Side-chain requirements of an antibody Fv designed against YbgC

The target is the acyl-CoA thioester hydrolase YbgC of Shigella flexneri. The site is a surface of β-strands and adjoining loops, where acidic and basic side chains lie among threonines and hydrophobic residues.

Target sequence: MNTTLFRWPVRVYYEDTDAGGVVYHASYVAFYERARTEMLRHHHFSQQALMAERVAFVVRKMTVEYYAPARLDDMLEIQTEITSMRGTSLVFTQRIVNAENTLLNEAEVLVVCVDPLKMKPRALPKSIVAEFKQ

Starting Fv: VH: EVQLVQSGAEVKKPGASVKVSCKASGYEVEYDRIHWVRQAPGQGLEWIGGIILSNGVTVYRRKFQGRVTMTADTSTSTVYMELSSLRSEDTAVYYCARAEFRRPPDVWGQGTLVTVSS VL: DVQVTQSPSSLSASVGDRVTITCRSSQSVGLGDIDSDLSWYLHKPGKAPQLLIYEIDERYSGVPDRFSGSGSGTDFTLTISSLQPEDFATYYCMQRYNKLLTFGQGTKVEIK

Predicted structure:
Amino acid sequence: MNTTLFRWPVRVYYEDTDAGGVVYHASYVAFYERARTEMLRHHHFSQQALMAERVAFVVRKMTVEYYAPARLDDMLEIQTEITSMRGTSLVFTQRIVNAENTLLNEAEVLVVCVDPLKMKPRALPKSIVAEFKQ
Amino acid sequence: EVQLVQSGAEVKKPGASVKVSCKASGYEVEYDRIHWVRQAPGQGLEWIGGIILSNGVTVYRRKFQGRVTMTADTSTSTVYMELSSLRSEDTAVYYCARAEFRRPPDVWGQGTLVTVSS
Amino acid sequence: DVQVTQSPSSLSASVGDRVTITCRSSQSVGLGDIDSDLSWYLHKPGKAPQLLIYEIDERYSGVPDRFSGSGSGTDFTLTISSLQPEDFATYYCMQRYNKLLTFGQGTKVEIK
Repeated sequence: MNTTLFRWPVRVYYEDTDAGGVVYHASYVAFYERARTEMLRHHHFSQQALMAERVAFVVRKMTVEYYAPARLDDMLEIQTEITSMRGTSLVFTQRIVNAENTLLNEAEVLVVCVDPLKMKPRALPKSIVAEFKQ
Repeated sequence: EVQLVQSGAEVKKPGASVKVSCKASGYEVEYDRIHWVRQAPGQGLEWIGGIILSNGVTVYRRKFQGRVTMTADTSTSTVYMELSSLRSEDTAVYYCARAEFRRPPDVWGQGTLVTVSS
Repeated sequence: DVQVTQSPSSLSASVGDRVTITCRSSQSVGLGDIDSDLSWYLHKPGKAPQLLIYEIDERYSGVPDRFSGSGSGTDFTLTISSLQPEDFATYYCMQRYNKLLTFGQGTKVEIK
């Protein structure tokens, strides 16, 4: 299954880079997290409201492919979709392109739905399944 | 609505090379993988390798490493697969197929017959 | 290297029969595993292969519901609940492990 592709803009700032103006490898992980958060918000699932209902998402595994560097002052587009849903987990497929539409980075992110008080897996909320199921 | 159109049939002698093209069209196809899969007469499907259209990053099955080269031309949305040092066992129909990142090939070209005859 | 083996290599069946094809892989496909995926294809002479099932049990768009996939770990099954005339073909399972694709050897389904 595939959802509608969600797009999120990110400007590269000094804080995201090494001394040479190249984005540090860990900064891409943060960009991906922001984009997933904003995708959920766009579909009316704020993280704060989910936490109040004892729902949180924890990254269990992430694979990242680094093809080419992003650089200081680049305008990036972080593209996100949900490509799998199983009982307690989601898989997000994400990529980062620059203004020239060059593919810089790709990731696949396995996320587990947990009860944040117990830190134990729980079923995906029916509302989330209904929103993203096709 | 991704579509893949391949170049026409080729007849080659042993020891030669062949270059098959695959033109892709469709929404955001530049970020997809184009895989190459062949089928020799009486045989099953065999994966050769793949390439990302937008950046030319490749992966090859070990069996073909050293004989296969895949390239991409982003201006025409075309991928090429070149197989060198041809042998009669390379006679096959060669397919290109599109896959999204970490997904199976779902859109296939029409196939290109390559005949290697002495 | 991942090894993918299908069983049987061929079978004969009549229209209306239930057909079961199995696939065994040397590399496990875990629930929610992003490293690996298992798919099924249909292939007829002179035609391009057609994706039937992905993610073990997800039917590709436009595939009739008589086709179903199941399995876990290293053992997987394609089931055709009621064979139709257009279903006589060769079927392949295919495993993706990271960037590498491996096809099974195929199962030819022939008319009895």

Numbering runs sequentially along each chain and follows no antibody convention. Binder residues are marked heavy or light, and all others belong to the target. Each step edits the parent, the best design up to that point. Binding was never measured, and every structure and effect described here comes from a structure prediction model.

Step 1. Heavy Tyr27Asp + light Tyr54Phe is predicted to bind worse than the starting design, which remains the parent. Heavy Tyr27, in CDR-H1, hydrogen-bonds to Arg7, and light Tyr54, in the framework, to the backbone of Met1. Neither replacement keeps a consistent partner, and heavy Tyr31 also stops resting against Asn101. Aspartate may be too short to reach Arg7, and phenylalanine has no hydroxyl to donate a bond, but the two effects cannot be separated.

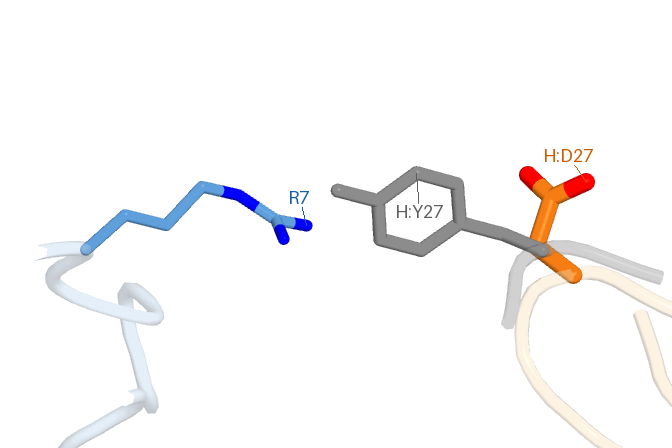
Heavy Tyr27Asp beside target Arg7, with the old side chain in gray, the new one in orange and the target in blue. Only one of the repeated predictions is pictured each time, with dashes for its possible hydrogen bonds; only those that persist from model to model count as bonds in the text.

Step 2. Heavy Arg103Ser, in CDR-H3, is strongly disfavored by the calculation and is dropped. The arginine hydrogen-bonds to Asn2, near the target's N-terminus; with serine, the Fv can no longer be placed reliably on the target. The reach and hydrogen-bond donors of arginine probably matter here, although this contact alone hardly explains so large a loss.

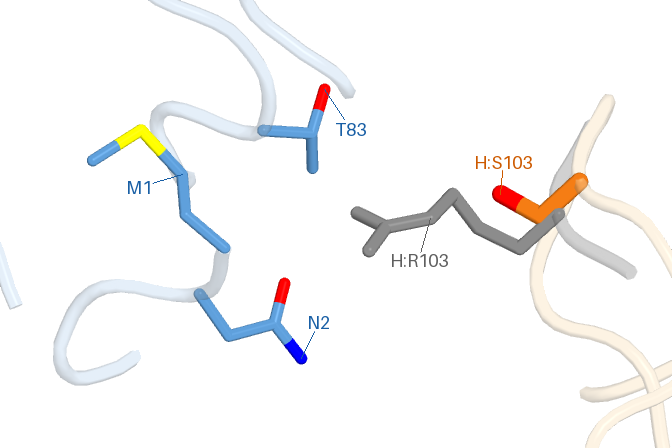
Heavy Arg103Ser with target Met1, Asn2 and Thr83.

Step 3. With heavy Tyr31Phe, in CDR-H1, the Fv is predicted to bind slightly more tightly, and it becomes the parent. Tyrosine lies against Arg95, Val97, Asn101 and Leu103 and hydrogen-bonds to the Asn101 backbone. Phenylalanine gives up Asn101 and keeps the rest. The useful part thus seems to be the ring, which suits the nonpolar patch formed by Val97, Leu103 and the aliphatic stem of Arg95.

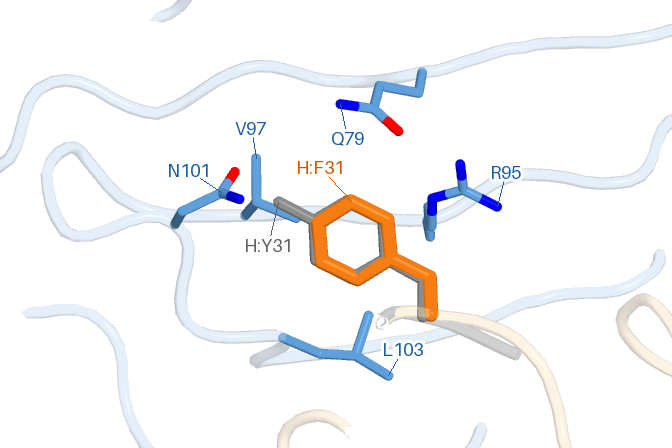
Heavy Tyr31Phe among target Gln79, Arg95, Val97, Asn101 and Leu103.

Step 4. Light Glu58Ile, in CDR-L2, leaves predicted binding about the same and is not kept. A salt bridge to Arg86 gives way to a glancing contact. Elsewhere, Leu103 trades heavy Phe31 for heavy Ile52 and a backbone hydrogen bond with heavy Asn55, while heavy Arg103 loses its packing against Thr83. The bridge may be dispensable because light Glu55 and Asp57 already pair with Arg86.

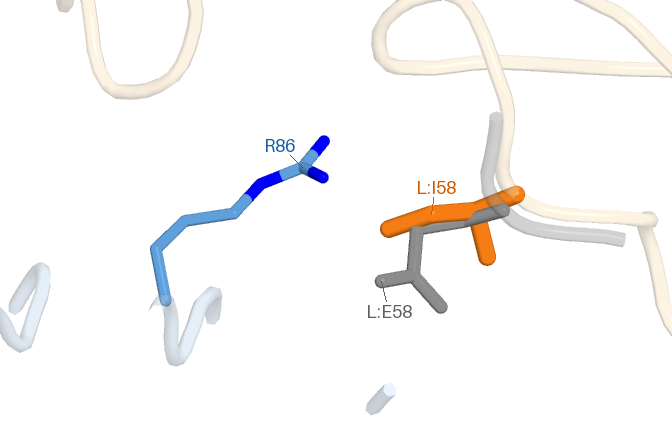
Light Glu58Ile next to target Arg86.

Step 5. Heavy Asn55Tyr + light Ile34Gln is expected to be a far weaker binder, so the parent stands. Heavy Asn55, in CDR-H2, only grazes Tyr67 and Leu103, whereas light Ile34, in CDR-L1, nestles among Lys61, Met62, Thr63, Val91, Glu108 and Leu110. The edited complex has no dependable geometry. A polar amide would plausibly be costly against Val91 and Leu110, though the bulk of the new tyrosine could also contribute.

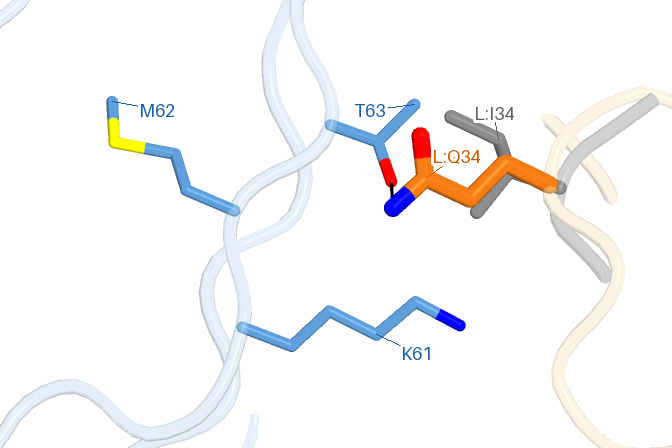
Light Ile34Gln with target Lys61, Met62 and Thr63, the parent superposed on the new pose.

Step 6. The calculation strongly disfavors heavy Phe31Trp + heavy Arg33Met, and both CDR-H1 edits are discarded. In the parent, heavy Phe31 covers Arg95, Val97 and Leu103, while heavy Arg33 hydrogen-bonds to Tyr67 and forms a salt bridge with Glu106. After the edits, the position of the Fv is uncertain. Methionine cannot reproduce those polar interactions, and tryptophan may be too large for the patch; either could account for the loss.

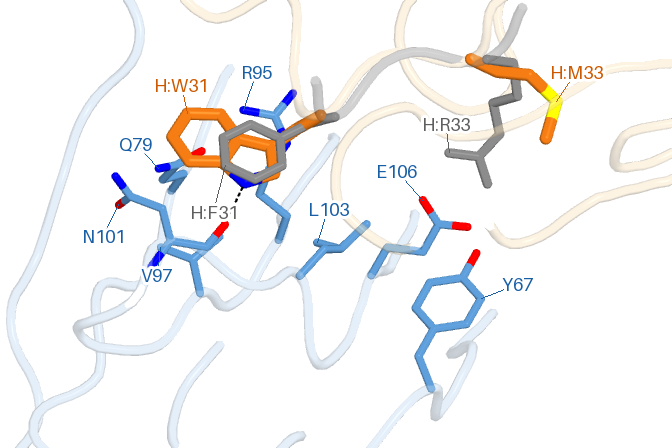
Heavy Phe31Trp + heavy Arg33Met with target Tyr67, Arg95, Val97, Leu103 and Glu106.

Step 7. Heavy Arg103Ser, now made in the parent carrying heavy Phe31, is again predicted to bind far worse and is rejected. Here the arginine lies along Thr83 and hydrogen-bonds to its backbone, and the serine variant yields no trustworthy arrangement. The same result in both backgrounds, despite different partners for the arginine, suggests that CDR-H3 needs a long side chain to reach this part of the target.

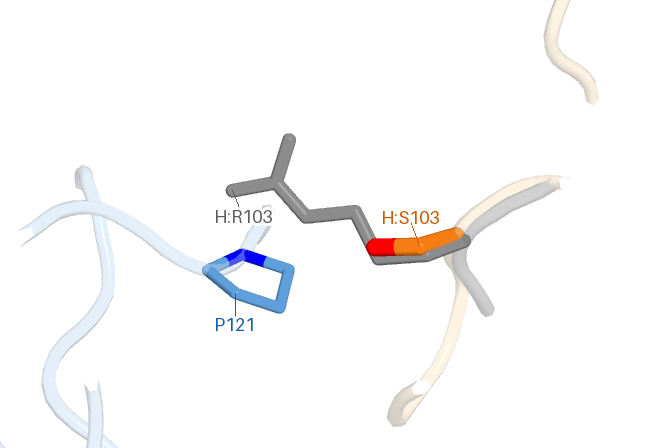
Heavy Arg103Ser with target Pro121, the parent overlaid on the new pose.

Step 8. Heavy Phe31Lys is predicted to bind more weakly, and phenylalanine stays. Lysine still touches Val97 and adds a hydrogen bond to Asn101, but lets go of Arg95 and Leu103. Nearby, heavy Tyr27 loses its bond to Arg7 and heavy Glu28 its salt bridge to Arg95, and CDR-H3 contacts shift. A flexible cation probably covers the patch less well than a ring and may be repelled by Arg95.

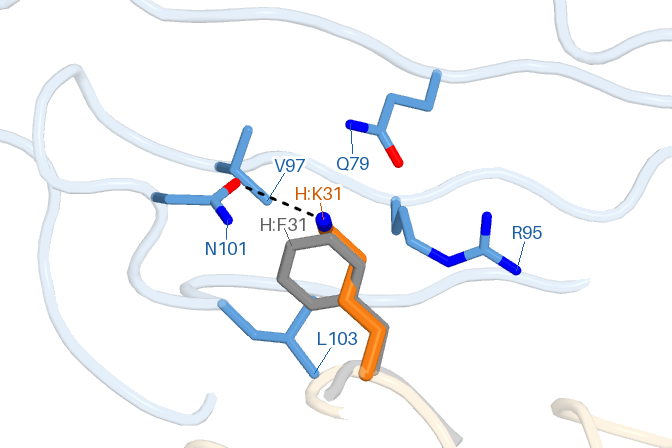
Heavy Phe31Lys among target Gln79, Arg95, Val97, Asn101 and Leu103.

Step 9. Combining heavy Arg102His + light Ile34Arg gives what is expected to be a much weaker binder, and neither edit is retained. Heavy Arg102, in CDR-H3, hydrogen-bonds to Thr63 and pairs with Glu65 and Glu108, while light Ile34 fills the strand surface around Val91 and Leu110. The variant does not dock convincingly. As in step 5, the loss accompanies a polar replacement of light Ile34, here a cation near Lys61, but neither step isolates that position.

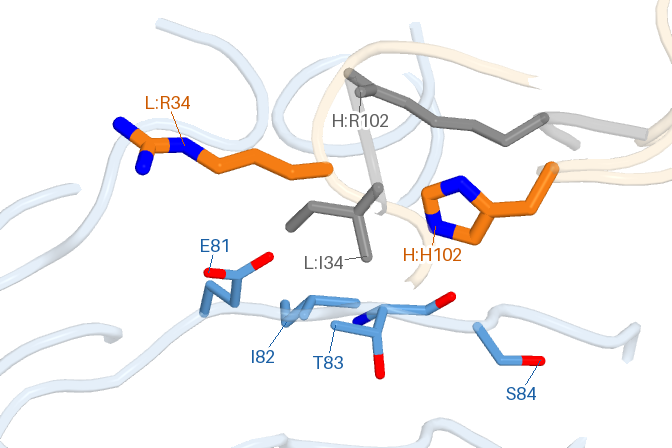
Heavy Arg102His + light Ile34Arg with target Glu81, Ile82, Thr83 and Ser84, the parent superposed on the new pose.

Step 10. Heavy Phe31Asp is heavily disfavored by the calculation and is set aside. The ring that covers Arg95, Val97 and Leu103 is removed, and no reliable binding mode remains. Although aspartate could in principle pair with Arg95, a short carboxylate offers little nonpolar surface and is expensive to desolvate. Since both charges fare worse than phenylalanine, the patch appears to reward hydrophobic contact.

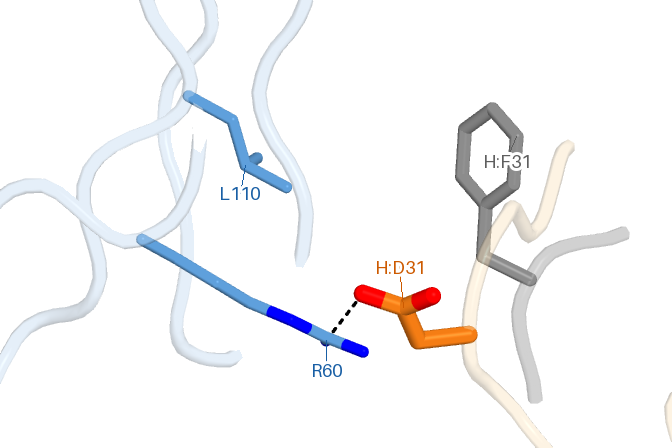
Heavy Phe31Asp with target Arg60 and Leu110, the parent overlaid on the new pose.

Step 11. With heavy Arg103Lys, the Fv is predicted to bind worse, and the parent is unchanged. Lysine leaves Thr83 and its backbone to lie against Asn2 and hydrogen-bond there. Among other shifts, the bonds from heavy Tyr27 to Arg7 and heavy Arg33 to Tyr67 disappear. The penalty is smaller than for serine, suggesting that length and charge supply part of what is needed and the flat guanidinium group the rest.

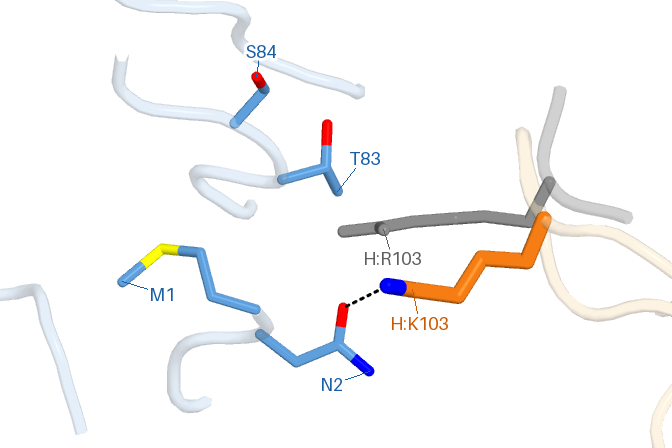
Heavy Arg103Lys with target Met1, Asn2, Thr83 and Ser84.

Step 12. The calculation neither favors nor disfavors heavy Phe101His, in CDR-H3, so it is not adopted. Phenylalanine sits on Thr93, Glu106 and Ala107; histidine keeps Thr93 and hydrogen-bonds to Glu81 and Arg95. Heavy Arg33 and Ile52 meanwhile lose their hydrogen bond and packing, respectively, with Tyr67. The new polar bonds may roughly repay the lost contacts, allowing either ring on this mixed surface.

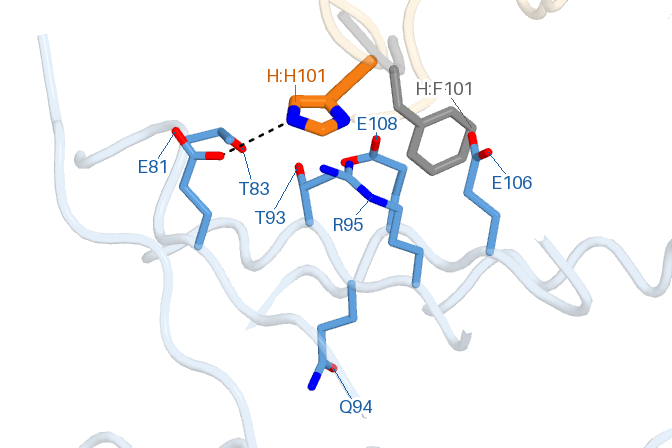
Heavy Phe101His with target Glu81, Thr93, Arg95, Glu106 and Glu108.

Step 13. Light Lys99Gln, in CDR-L3, is expected to be a weaker binder and goes no further. The salt bridge to Glu65 becomes a neutral hydrogen bond. CDR-H3 also rearranges: heavy Phe101 leaves Thr93 and meets Glu65, and heavy Arg102 and Arg103 lose their hydrogen bonds to Thr63 and Thr83, respectively. Because glutamine still reaches Glu65, the missing positive charge is the likely cause.

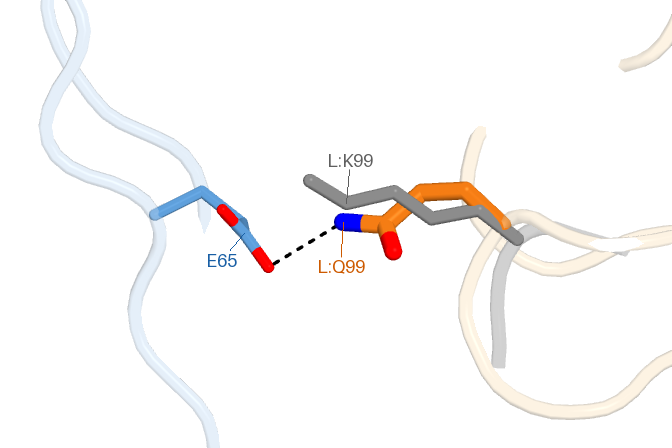
Light Lys99Gln beside target Glu65.

Step 14. Heavy Glu30Thr, in CDR-H1, is predicted to bind about as well as the parent, which is retained. Glutamate hydrogen-bonds to Asn101, which the shorter threonine scarcely reaches. Heavy Glu28 takes over that bond but gives up its salt bridges to Arg7 and Arg95, and heavy Tyr27 releases Arg7. Added CDR-H3 packing against Val91 and Glu108 may compensate, or these polar contacts may simply be worth little.

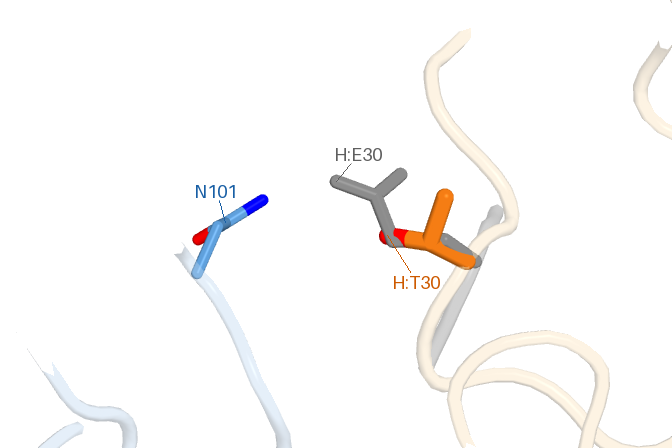
Heavy Glu30Thr beside target Asn101.

Step 15. Heavy Ser54Asn, in CDR-H2, is predicted to bind more tightly and is carried forward in the new parent. Serine only brushes Leu103. Asparagine rests against it and hydrogen-bonds to the backbones of Asn101 and Leu103, although the bond from heavy Tyr27 to Arg7 is lost. The longer amide, both donor and acceptor, apparently spans a gap to the main chain of this target loop that serine cannot.

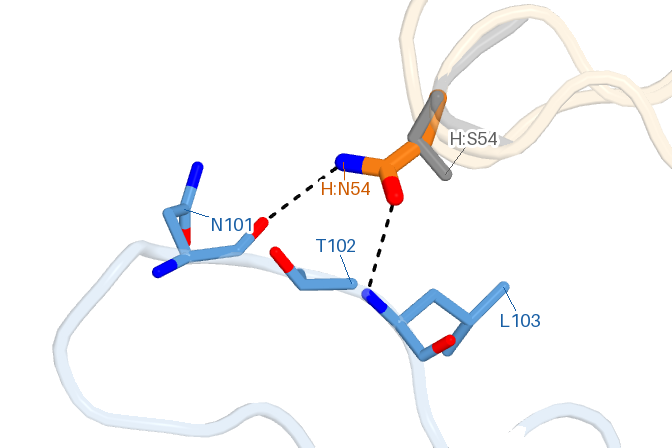
Heavy Ser54Asn with target Asn101, Thr102 and Leu103.

Step 16. Heavy Glu100Lys + heavy Arg102Gly is slightly favored by the calculation, and both CDR-H3 edits enter the parent. The glutamate hydrogen-bonds to Asn2, while the arginine bonds to Thr63, pairs with Glu65 and lies against Glu108. Afterward, lysine only skims Asn2 and Glu81, glycine hardly meets Glu108, and heavy Phe101 extends its packing to Glu108. The contacts, mostly losses, do not explain the gain. A positive charge near Glu81 or a freer loop backbone might help, but neither edit is tested alone.

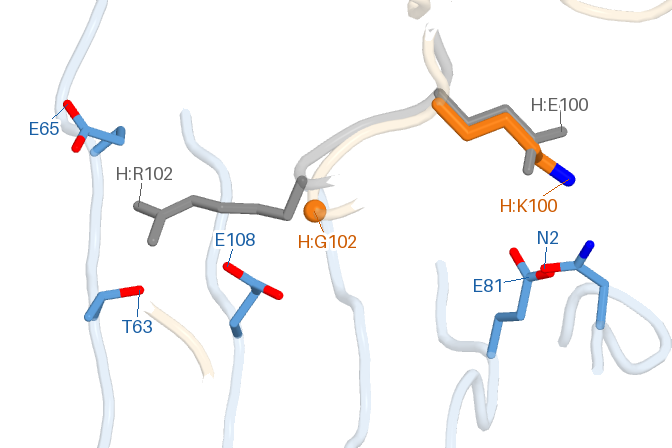
Heavy Glu100Lys + heavy Arg102Gly with target Asn2, Thr63, Glu65, Glu81 and Glu108.

Step 17. Heavy Tyr27Glu makes no appreciable difference to predicted binding, and tyrosine is kept. Its hydrogen bond to Arg7, present again in this parent, is lost, and glutamate finds no lasting partner despite its complementary charge. That bond comes and goes with edits elsewhere and probably contributes little. The loss in step 1 might therefore reflect light Tyr54Phe, though aspartate and glutamate need not behave alike.

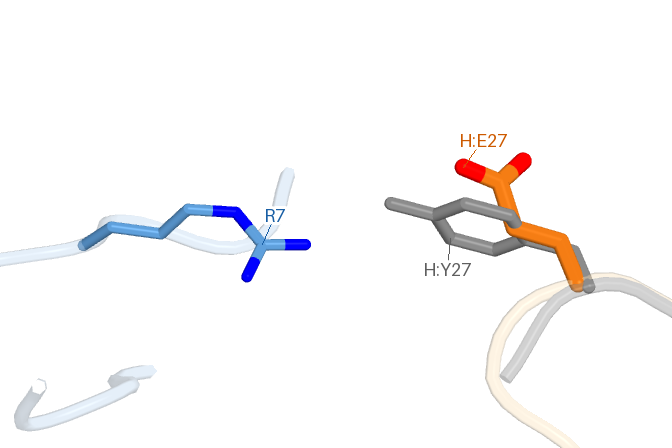
Heavy Tyr27Glu beside target Arg7.

The best design overall is that of step 16, carrying Tyr31Phe + Ser54Asn + Glu100Lys + Arg102Gly in the heavy chain and an unchanged light chain. It is predicted to bind far better than the starting Fv, and its interface is modelled with confidence.

Final Fv: VH: EVQLVQSGAEVKKPGASVKVSCKASGYEVEFDRIHWVRQAPGQGLEWIGGIILNNGVTVYRRKFQGRVTMTADTSTSTVYMELSSLRSEDTAVYYCARAKFGRPPDVWGQGTLVTVSS VL: DVQVTQSPSSLSASVGDRVTITCRSSQSVGLGDIDSDLSWYLHKPGKAPQLLIYEIDERYSGVPDRFSGSGSGTDFTLTISSLQPEDFATYYCMQRYNKLLTFGQGTKVEIK

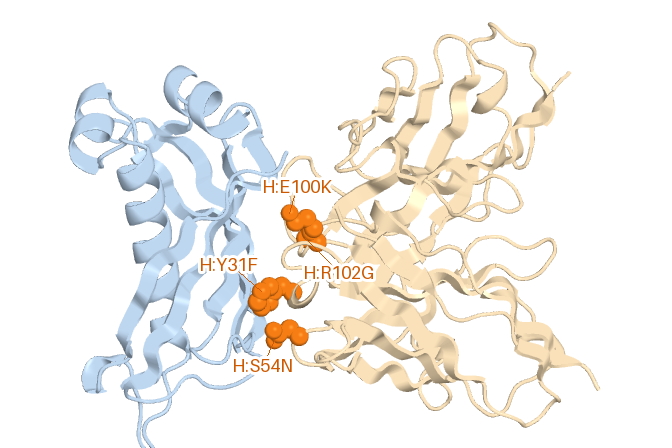
The whole final complex, with the target in pale blue, the Fv in pale orange and the side chains that differ from the start as orange spheres.

Against this site, the predictions favor a phenyl ring at heavy 31 over Arg95, Val97 and Leu103, and an asparagine at heavy 54 that reaches the backbone of Asn101 and Leu103. They also favor arginine at heavy 103, between Thr83 and the target's N-terminus, and a positive charge at light 99 opposite Glu65. Each of these preferences rests on single edits. Paired edits suggest, less firmly, keeping a hydrophobic residue at light 34 against Val91 and Leu110, and arginine at heavy 33 for Tyr67 and Glu106. Heavy Lys100 and Gly102 are slightly favored as a pair. Acidic light-chain residues at 35, 55 and 57 meet Lys61 and Arg86 in the model, but their importance is untested.

The calculation tolerates glutamate at heavy 27, threonine at heavy 30, histidine at heavy 101 and isoleucine at light 58, so not every modelled hydrogen bond or salt bridge needs preserving. It disfavors charge of either sign at heavy 31, serine or even lysine at heavy 103, neutral glutamine at light 99 and, probably, a polar side chain at light 34.